Binder variants against a Chroococcidiopsis DUF2808 protein

The target was a DUF2808 domain-containing protein from Chroococcidiopsis, with this sequence: MKVSKRLGLGLTLLASLGVLGAPSVQAVKLRDGTIQFVQPPQLVKARVTDISPGVSASYYFTIHLPQAAGEPLQKITLTQQLGKENLAFNLKGIRAETKTEPELTLGEIANDRQQKTISIGFNPPVPPGQTVTIRLRSVKNPSFGGVYLFKVAAFPPGEKVRSQYLGLGRFQFTSPGGTF

The starting design was a helical minibinder of 94 residues: SKYAFNEERSERIDRIFIRAMAKVNARDATIDAYERYNRAQVRQEQARTEEAQKTAYRAVIANGRELVRLLRQEAEEKGVSGLGLDDLEDDFSD

Computed backbone of the complex, before any changes:
């Protein structure tokens, strides 16, 4: 081995091997130490399995974390922005998956009823380049039909982070004739 | 910069739009306009260059004006008053 004899030096080579195993791109740190995504996650799709009133249904939110995100995905929040009724979800039934992980390990799950916000953490955080589908089950679908809009935000890991707003999930339910 | 995303202003405007859409029982076309306005805000928040900020700001203004127009049109058609949209006049005047 040449000058490097990098060959065996644990500090150089094993540290390099450790770096090779690290997540790909690091997030941009703002001047005050706040962490944000380099390239933001994308809300790919939001759908519900049944638009009938009064039934329990599955709600799917699909989020793509680009390879160049710079941070893994720590948490998603779902906030109801529009709709004639406040939807309630079974928090114990929340699941998440990727193509390679049929059941992700979730972290903290919280429900702020006053803010109409469900927070869903991942443990470990989801690495860049993954597409995550979150499944929630409603306690029951609304009795009043029409459009229900959910604001979706994503969070990187860290003590001081900047969330990224991803846009709106839209669900439209049948009206039994009383929605005007 | 006036082209940059402002969270407090955006939340105030959103509350006004959400209340107006609820009051008029907004039809799909009006809700579609709100979603376009919202996507423009997402782009503005994500913008990292002055050029991207300026482009997104123009889209926020244009889509906000169109949403106001559609809300007023729907309210007139339905005989609904008091949407509170006059509070937004200065917000989209560029």
């Amino acid at each position: 081995m040449k000058v490097s004899k990098r060959l065996g030096l644990g500090l150089t080579l094993l540290a390099s091997l450790g770096v090779l195993g690290a997540p790909s791109v690091q997030a941009v740190k703002l001047r005050d130490g706040t962490i944000q995504f380099v390239q933001p996650p994308q809300l790919v799709k939001a759908r519900v399995t049944d638009i009938s009133p009064g039934v329990s249904a599955s709600y799917y939110f699909t989020i793509h974390l680009p390879q160049a995100a710079g941070e893994p995905l720590q948490k998603i929040t779902l906030t109801q922005q529009l709709g004639k009724e406040n939807l309630a979800f079974n928090l114990k039934g929340i699941r998440a998956e990727t193509k390679t992980e049929p059941e992700l390990t979730l972290g903290e799950i919280a429900n702020d009823r006053q803010q109409k916000t469900i927070s869903i953490g991942f443990n470990p955080p989801v690495p860049p380049g993954q597409t995550v589908t979150i499944r929630l089950r409603s306690v029951k679908n609304p009795s009043f039909g029409g459009v229900y809009l959910f604001k979706v935000a994503a969070f990187p890991p860290g003590e001081k982070v900047r969330s990224q707003y991803l846009g709106l999930g839209r669900f439209q339910f049948t009206s039994p004739g009383g929605t005007f | 910069s006036k082209y940059a995303f402002n969270e407090e202003r955006s939340e105030r405007i959103d509350r006004i739009f959400i209340r107006a859409m609820a009051k008029v029982n907004a039809r799909d076309a009006t809700i579609d306009a709100y979603e376009r306005y919202n996507r423009a805000q997402v782009r503005q928040e994500q913008a990292r260059t002055e050029e991207a900020q300026k482009t997104a700001y123009r889209a926020v203004i244009a889509n906000g004006r169109e949403l106001v127009r559609l809300l007023r049109q729907e309210a007139e058609e339905k005989g609904v008053s008091g949407l509170g949209l006059d509070d937004l006049e200065d917000d989209f005047s560029d």

The site on the target lay mostly on strands, where V147, L149, Y165 and L168 offered nonpolar surface among the polar Q81, K151, Q164 and R170. The binder's second helix supplied most of the contact, packing on that surface and pairing D28, D32 and E35 with target R170, while its first helix met target Q81.

All structures and binding outcomes were computed, and none was measured. Each mutant was made from the best design so far, called the template.

1. The I18W mutant was built from the starting design and was predicted to be by far the weaker binder. In the binder's first helix, I18 had packed against target Q81. With tryptophan there, the binder could not be placed reliably on the target, which suggested that the large indole ring did not fit the space available to isoleucine.

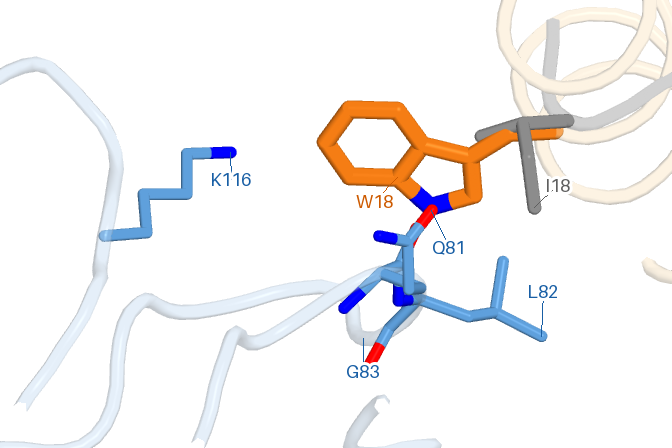
I18W near target Q81, L82, G83 and K116, with the old side chain gray, the new one orange and target residues blue. Each close-up shows one of several predicted models, with close polar atoms joined by dashes; only those that persist from model to model count as bonds in the text.

2. For N38I, the predicted interface was far worse than the template's. N38, in the second helix, had hydrogen bonded to target Y165 and rested against Y165 and L168. The mutant gave no dependable binding geometry. Isoleucine cannot form that side-chain hydrogen bond, and its branching close to the backbone may have suited the surface poorly.

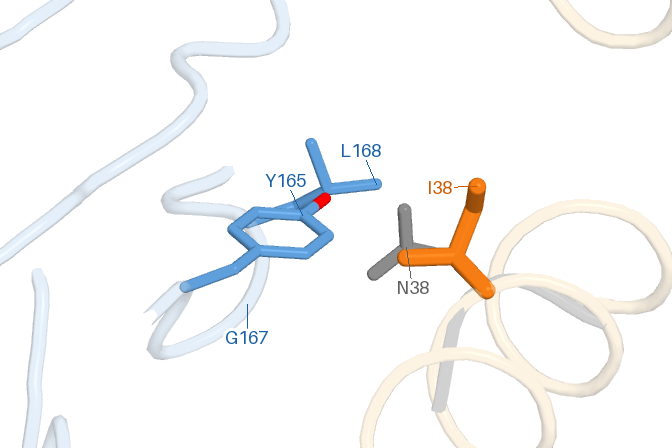
N38I laid onto the template's pose, with target Y165, G167 and L168.

3. Introduced together, N25Y and I31D greatly loosened predicted binding. Binder loop residue N25 had only grazed target K84, whereas I31 in the second helix had packed against target V147. No trustworthy complex emerged. Placing a carboxylate against valine was a plausible cause, but neither mutation was tested alone.

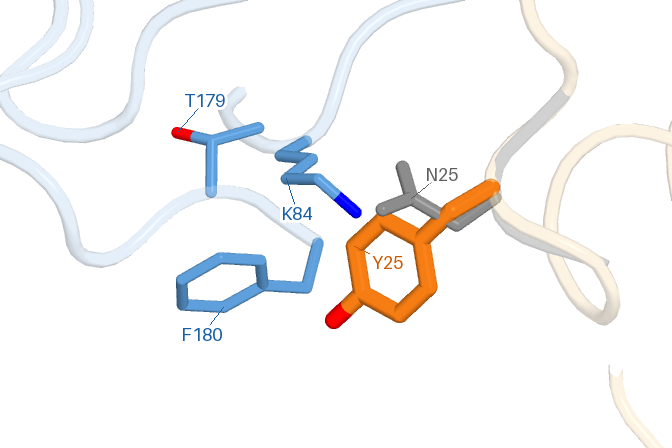
N25Y laid onto the template's pose, with target K84, T179 and F180.

4. The N38F mutant was predicted to be a stronger binder than the starting design and became the template. It gave up the hydrogen bond to target Y165, but the ring lay against K151 and G167 as well as Y165 and L168. Binder I31 also gained contact with target R170, and binder E45 a hydrogen bond to the Y165 backbone. Since isoleucine had fared badly here, the benefit probably came from the reach and flat shape of the ring more than from hydrophobicity alone.

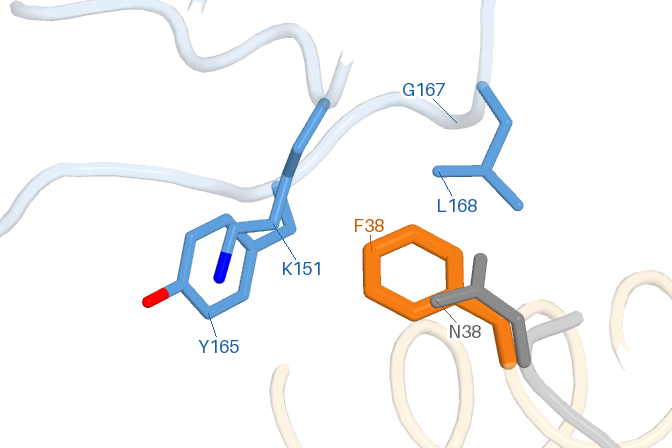
N38F with target K151, Y165, G167 and L168.

5. With A22E, the computed interface was better than the template's, and the mutation was carried forward alongside N38F. Alanine in the first helix had brushed target L82, and glutamate made only marginal contact with Q81 and L82. Elsewhere, binder E35 gained packing against target L149, while I31 lost its contact with target R170. These small shifts did not clearly explain the gain.

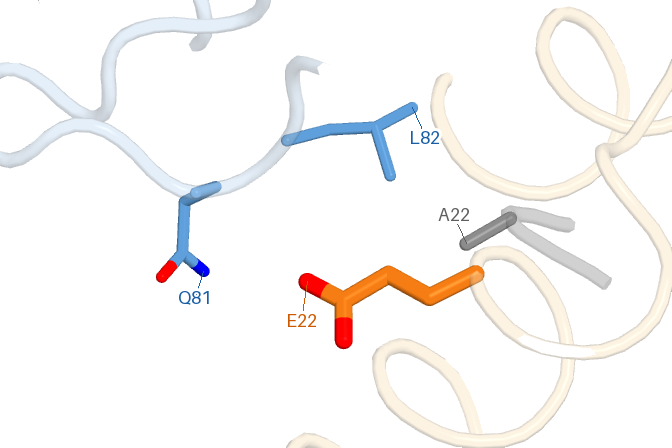
A22E with target Q81 and L82.

6. Placed in the template, I18Y loosened predicted binding. Tyrosine lay against target Q81 and L82, but its neighbors paid a price. Binder Y34 lost a hydrogen bond to target Q81, I31 traded target L82 for R170, and E35 came away from target L149. Together with the tryptophan result, this suggested that large aromatic rings at position 18 crowded the interface.

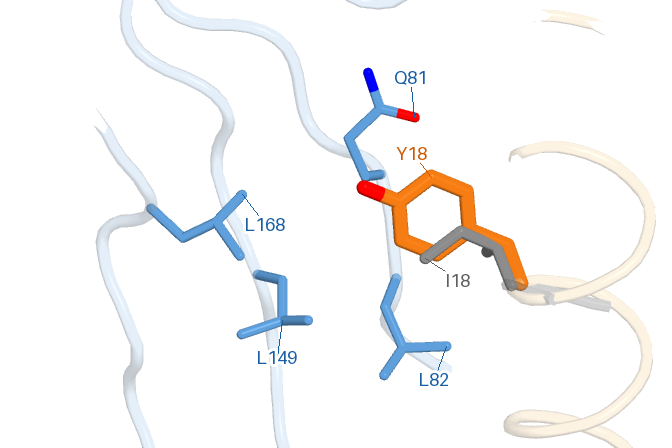
I18Y with target Q81, L82, L149 and L168, the old binder laid onto the new pose.

7. The E45I mutant was predicted to bind neither more strongly nor more weakly than the template, which was retained. E45, in the second helix, had packed against target Q164 and hydrogen bonded to it and to the backbone of Y165. Isoleucine replaced these interactions with packing against Y165, so nonpolar contact may have roughly repaid the lost hydrogen bonds.

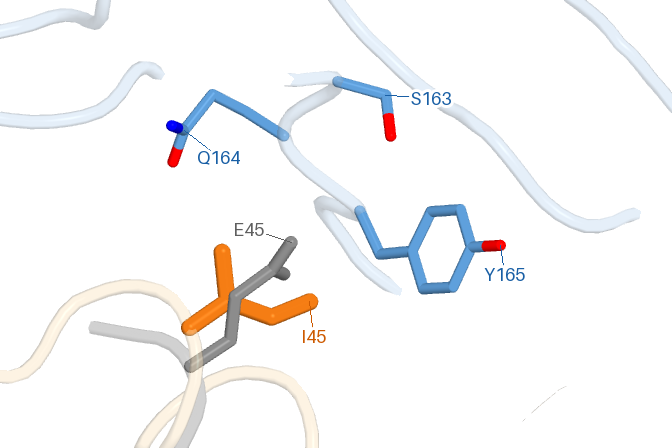
E45I with target S163, Q164 and Y165.

8. For E22Q, the modelled interface was far worse than the template's. Glutamine skimmed target Q81 and L82 just as glutamate had, so the contacts offered no explanation. The two side chains are similar in size but differ in charge. As glutamate had also outperformed alanine, a longer-range electrostatic effect was possible, though no salt bridge supported that reading.

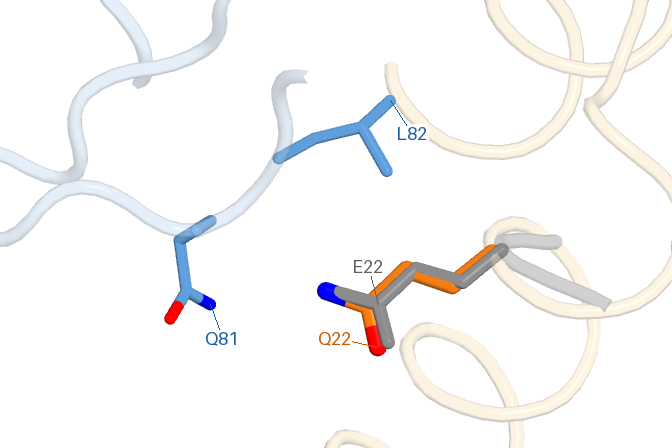
E22Q with target Q81 and L82.

9. Engineered into the template, E11D preserved predicted binding and was not carried forward. E11 in the first helix had scarcely reached target Y165, while the shorter aspartate hydrogen bonded to it. Binder E45 meanwhile gained packing against Y165 but lost its hydrogen bond to target Q164. The gains and losses appeared to cancel.

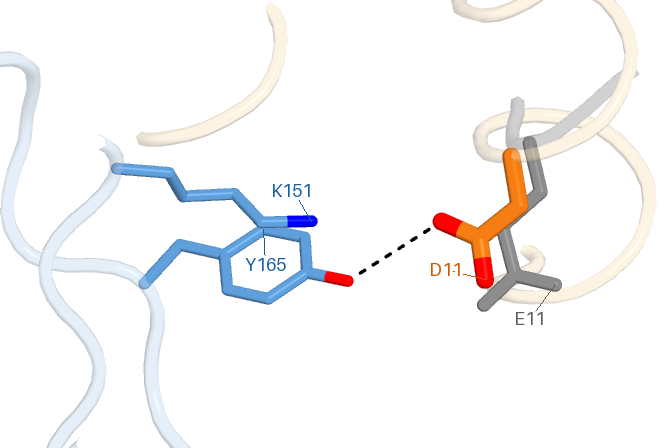
E11D with target K151 and Y165.

10. The Y34R mutant was predicted to be a much weaker binder than the template. Y34, in the second helix, had hydrogen bonded to target Q81 while packing against L149 and L168. Arginine kept a hydrogen bond to Q81 but lost the leucine contacts. Binder E35 also left target L149, and new packing of binder M21 against target L82 did not compensate. The value of tyrosine therefore seemed to lie mainly in covering the leucines with its ring, a task ill suited to a flexible, charged side chain.

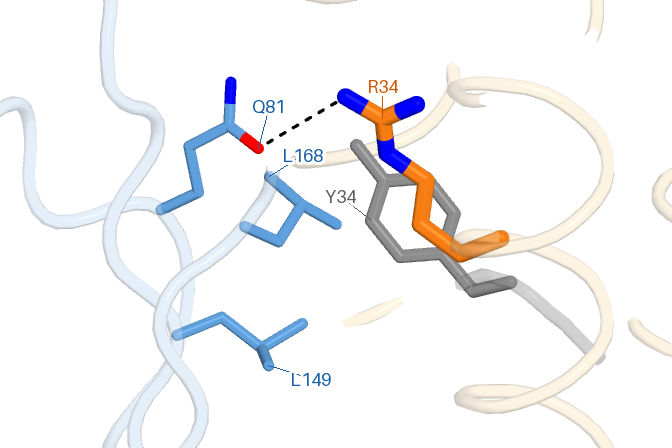
Y34R with target Q81, L149 and L168.

11. With N25G, the predicted interface was about equal to the template's, and the template stood. The binder's loop asparagine had made only glancing contact with target K84, and glycine made no lasting contact at all. This side chain apparently contributed little to binding.

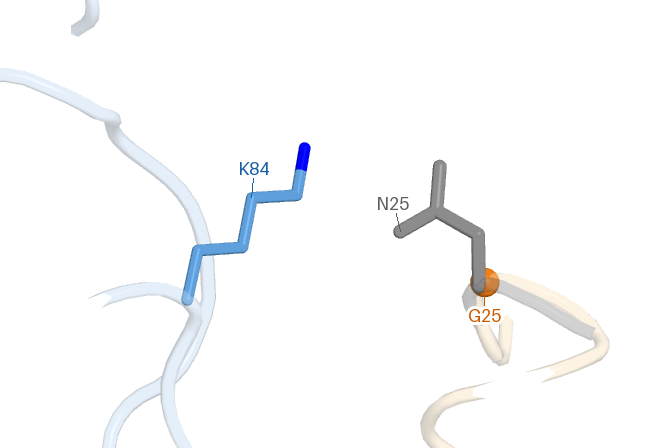
N25G with target K84.

12. The M21I mutation left predicted binding essentially unchanged and was not kept. Methionine in the first helix had lightly touched target L82, and isoleucine settled against it more fully, as suits a pair of aliphatic side chains. Binder E45, however, lost its hydrogen bond to target Q164, which may have offset any benefit.

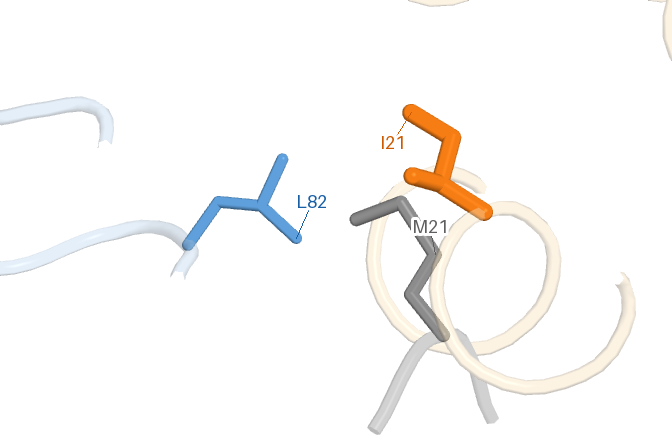
M21I with target L82.

13. The double mutant carrying D14M and E45Q was predicted to be the stronger binder and became the template. In the first helix, D14 had hydrogen bonded to target Q81, whereas methionine packed against target Y165, an aromatic partner well suited to its flexible, sulfur-containing chain. Q45 kept glutamate's contacts with target Q164 and the Y165 backbone and added a hydrogen bond to the backbone of S163, plausibly because an amide can donate as well as accept. Binder E11 gained a salt bridge with target K151, while E35 lost its packing against target L149. The credit could not be divided between the two mutations.

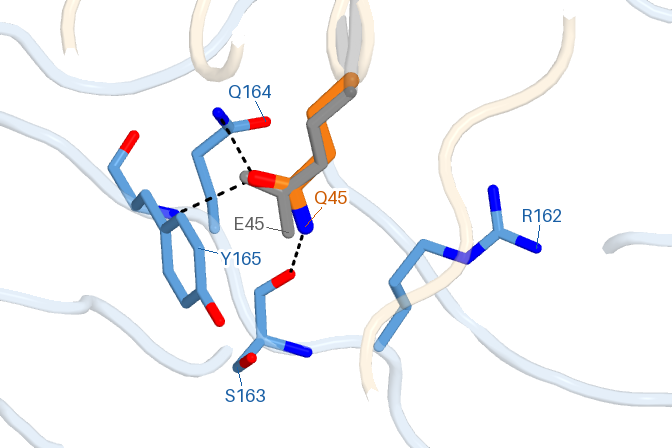
E45Q with target R162, S163, Q164 and Y165, the old binder laid onto the new pose.

14. For E50D, the computed interface was on a par with the template's, so E50 stayed. Neither acid at this position in the binder's third helix held a steady contact with the target. Shortening the side chain while keeping its charge had little apparent consequence.

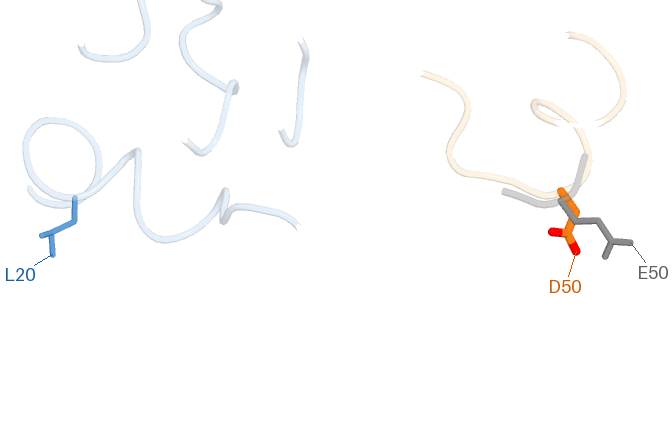
E50D with target L20.

15. Introduced into the template, D28L preserved predicted binding and was not adopted. D28, early in the second helix, had formed a salt bridge with target R170, while leucine only brushed V147, R170 and Q172. That salt bridge seemed dispensable, perhaps because binder D32 and E35 also paired with the same arginine.

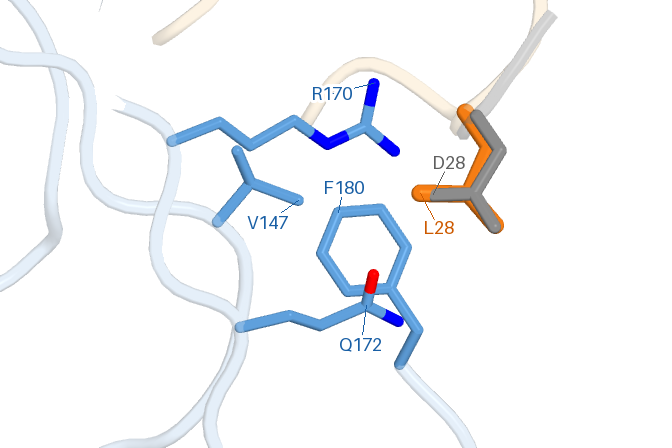
D28L with target V147, R170, Q172 and F180.

16. The mutant combining E7K and E11S was predicted to bind about as well as the template, which remained in place. Both positions lay in the first helix. Residue 7 stayed at the fringe of target S163 and Y165 despite its reversed charge. Serine lost E11's salt bridge with target K151 and its hydrogen bond to Y165, keeping only faint contact with the tyrosine. Those polar interactions may have been worth little, although compensation by E7K could not be excluded.

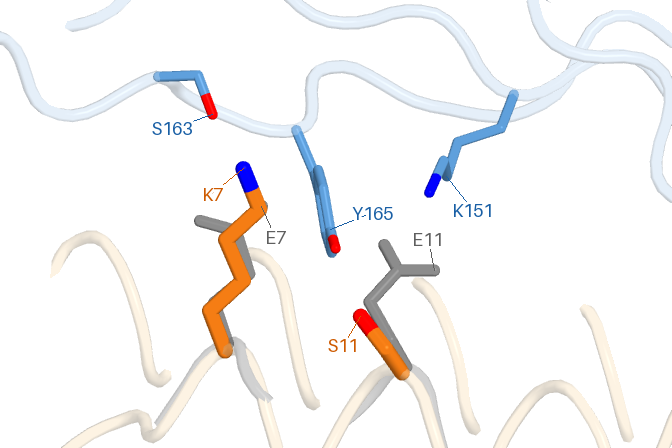
E11S and E7K with target K151, S163 and Y165.

17. With D90Q, the predicted interface roughly matched the template's, and the mutation was set aside. Position 90, in the binder's fourth helix, had no persistent contact with the target as either aspartate or glutamine, consistent with its charge mattering little.

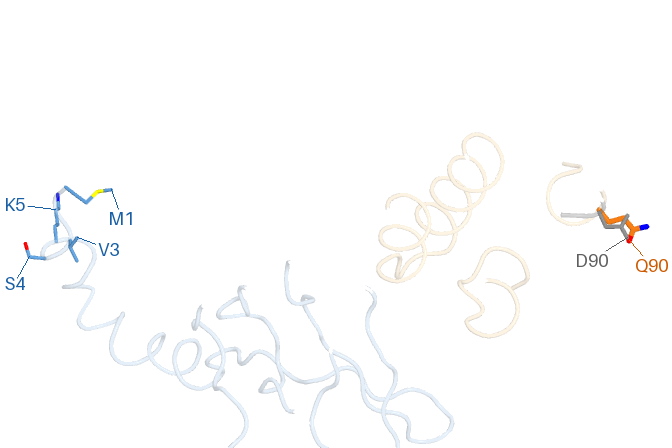
D90Q with target M1, V3, S4 and K5.

18. Engineered into the template together, S10D and D28Q sharply loosened predicted binding. S10 in the first helix had grazed target Y165, and D28 had paired with target R170. The mutant had no reliable placement on the target. Because leucine had been tolerated at position 28, loss of that salt bridge alone was an unlikely explanation. The new charge at position 10 was a suspect, but glutamine itself or the combination could also have been responsible.

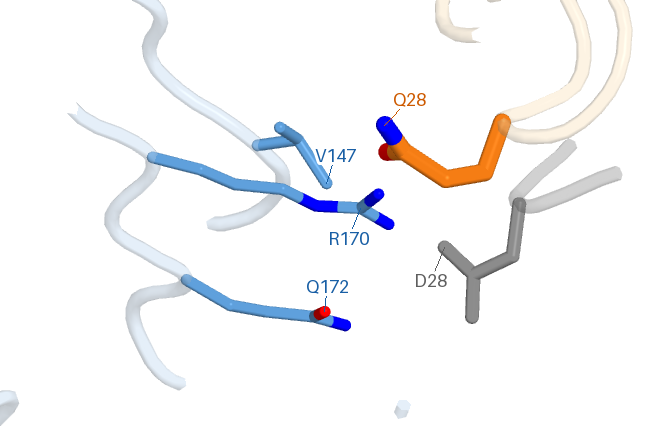
D28Q laid onto the template's pose, with target V147, R170 and Q172.

The best design overall was mutant 13, which carried D14M, A22E, N38F and E45Q. Its interface was modelled with confidence, and it was predicted to bind far better than the starting design. Its sequence was: SKYAFNEERSERIMRIFIRAMEKVNARDATIDAYERYFRAQVRQQQARTEEAQKTAYRAVIANGRELVRLLRQEAEEKGVSGLGLDDLEDDFSD

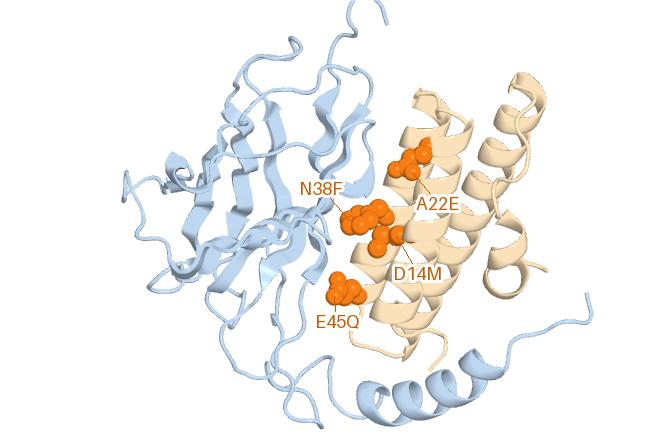
The whole final complex, with the target pale blue, the binder pale orange and the side chains that differ from the start as orange spheres.

Taken together, the predictions favored a binder that covered the target's nonpolar strand surface with well-fitted side chains. In the second helix, this meant phenylalanine at 38 over target K151, Y165, G167 and L168, tyrosine at 34 over L149 and L168, and an aliphatic residue at 31 against L82, V147 and L149. In the first helix, isoleucine was preferred at 18 beside target Q81 and L82, and glutamate at 22 for reasons the contacts left unclear. Methionine at 14 and glutamine at 45 were favored as a pair, the former joining binder F5 and V42 around target Y165 and the latter hydrogen bonding along target S163 to Y165.

Around this core, the favored design kept acidic side chains facing target R170, though the one at 28 could give way to leucine, while binder Q46 and R48 met the target loop at P40 and F37. Binder positions 7, 11, 21, 50 and 90 tolerated the changes tried without predicted gain. The predictions argued against large aromatics at 18, isoleucine at 38, arginine at 34 and glutamine at 22, and against the pairings of N25Y with I31D and S10D with D28Q.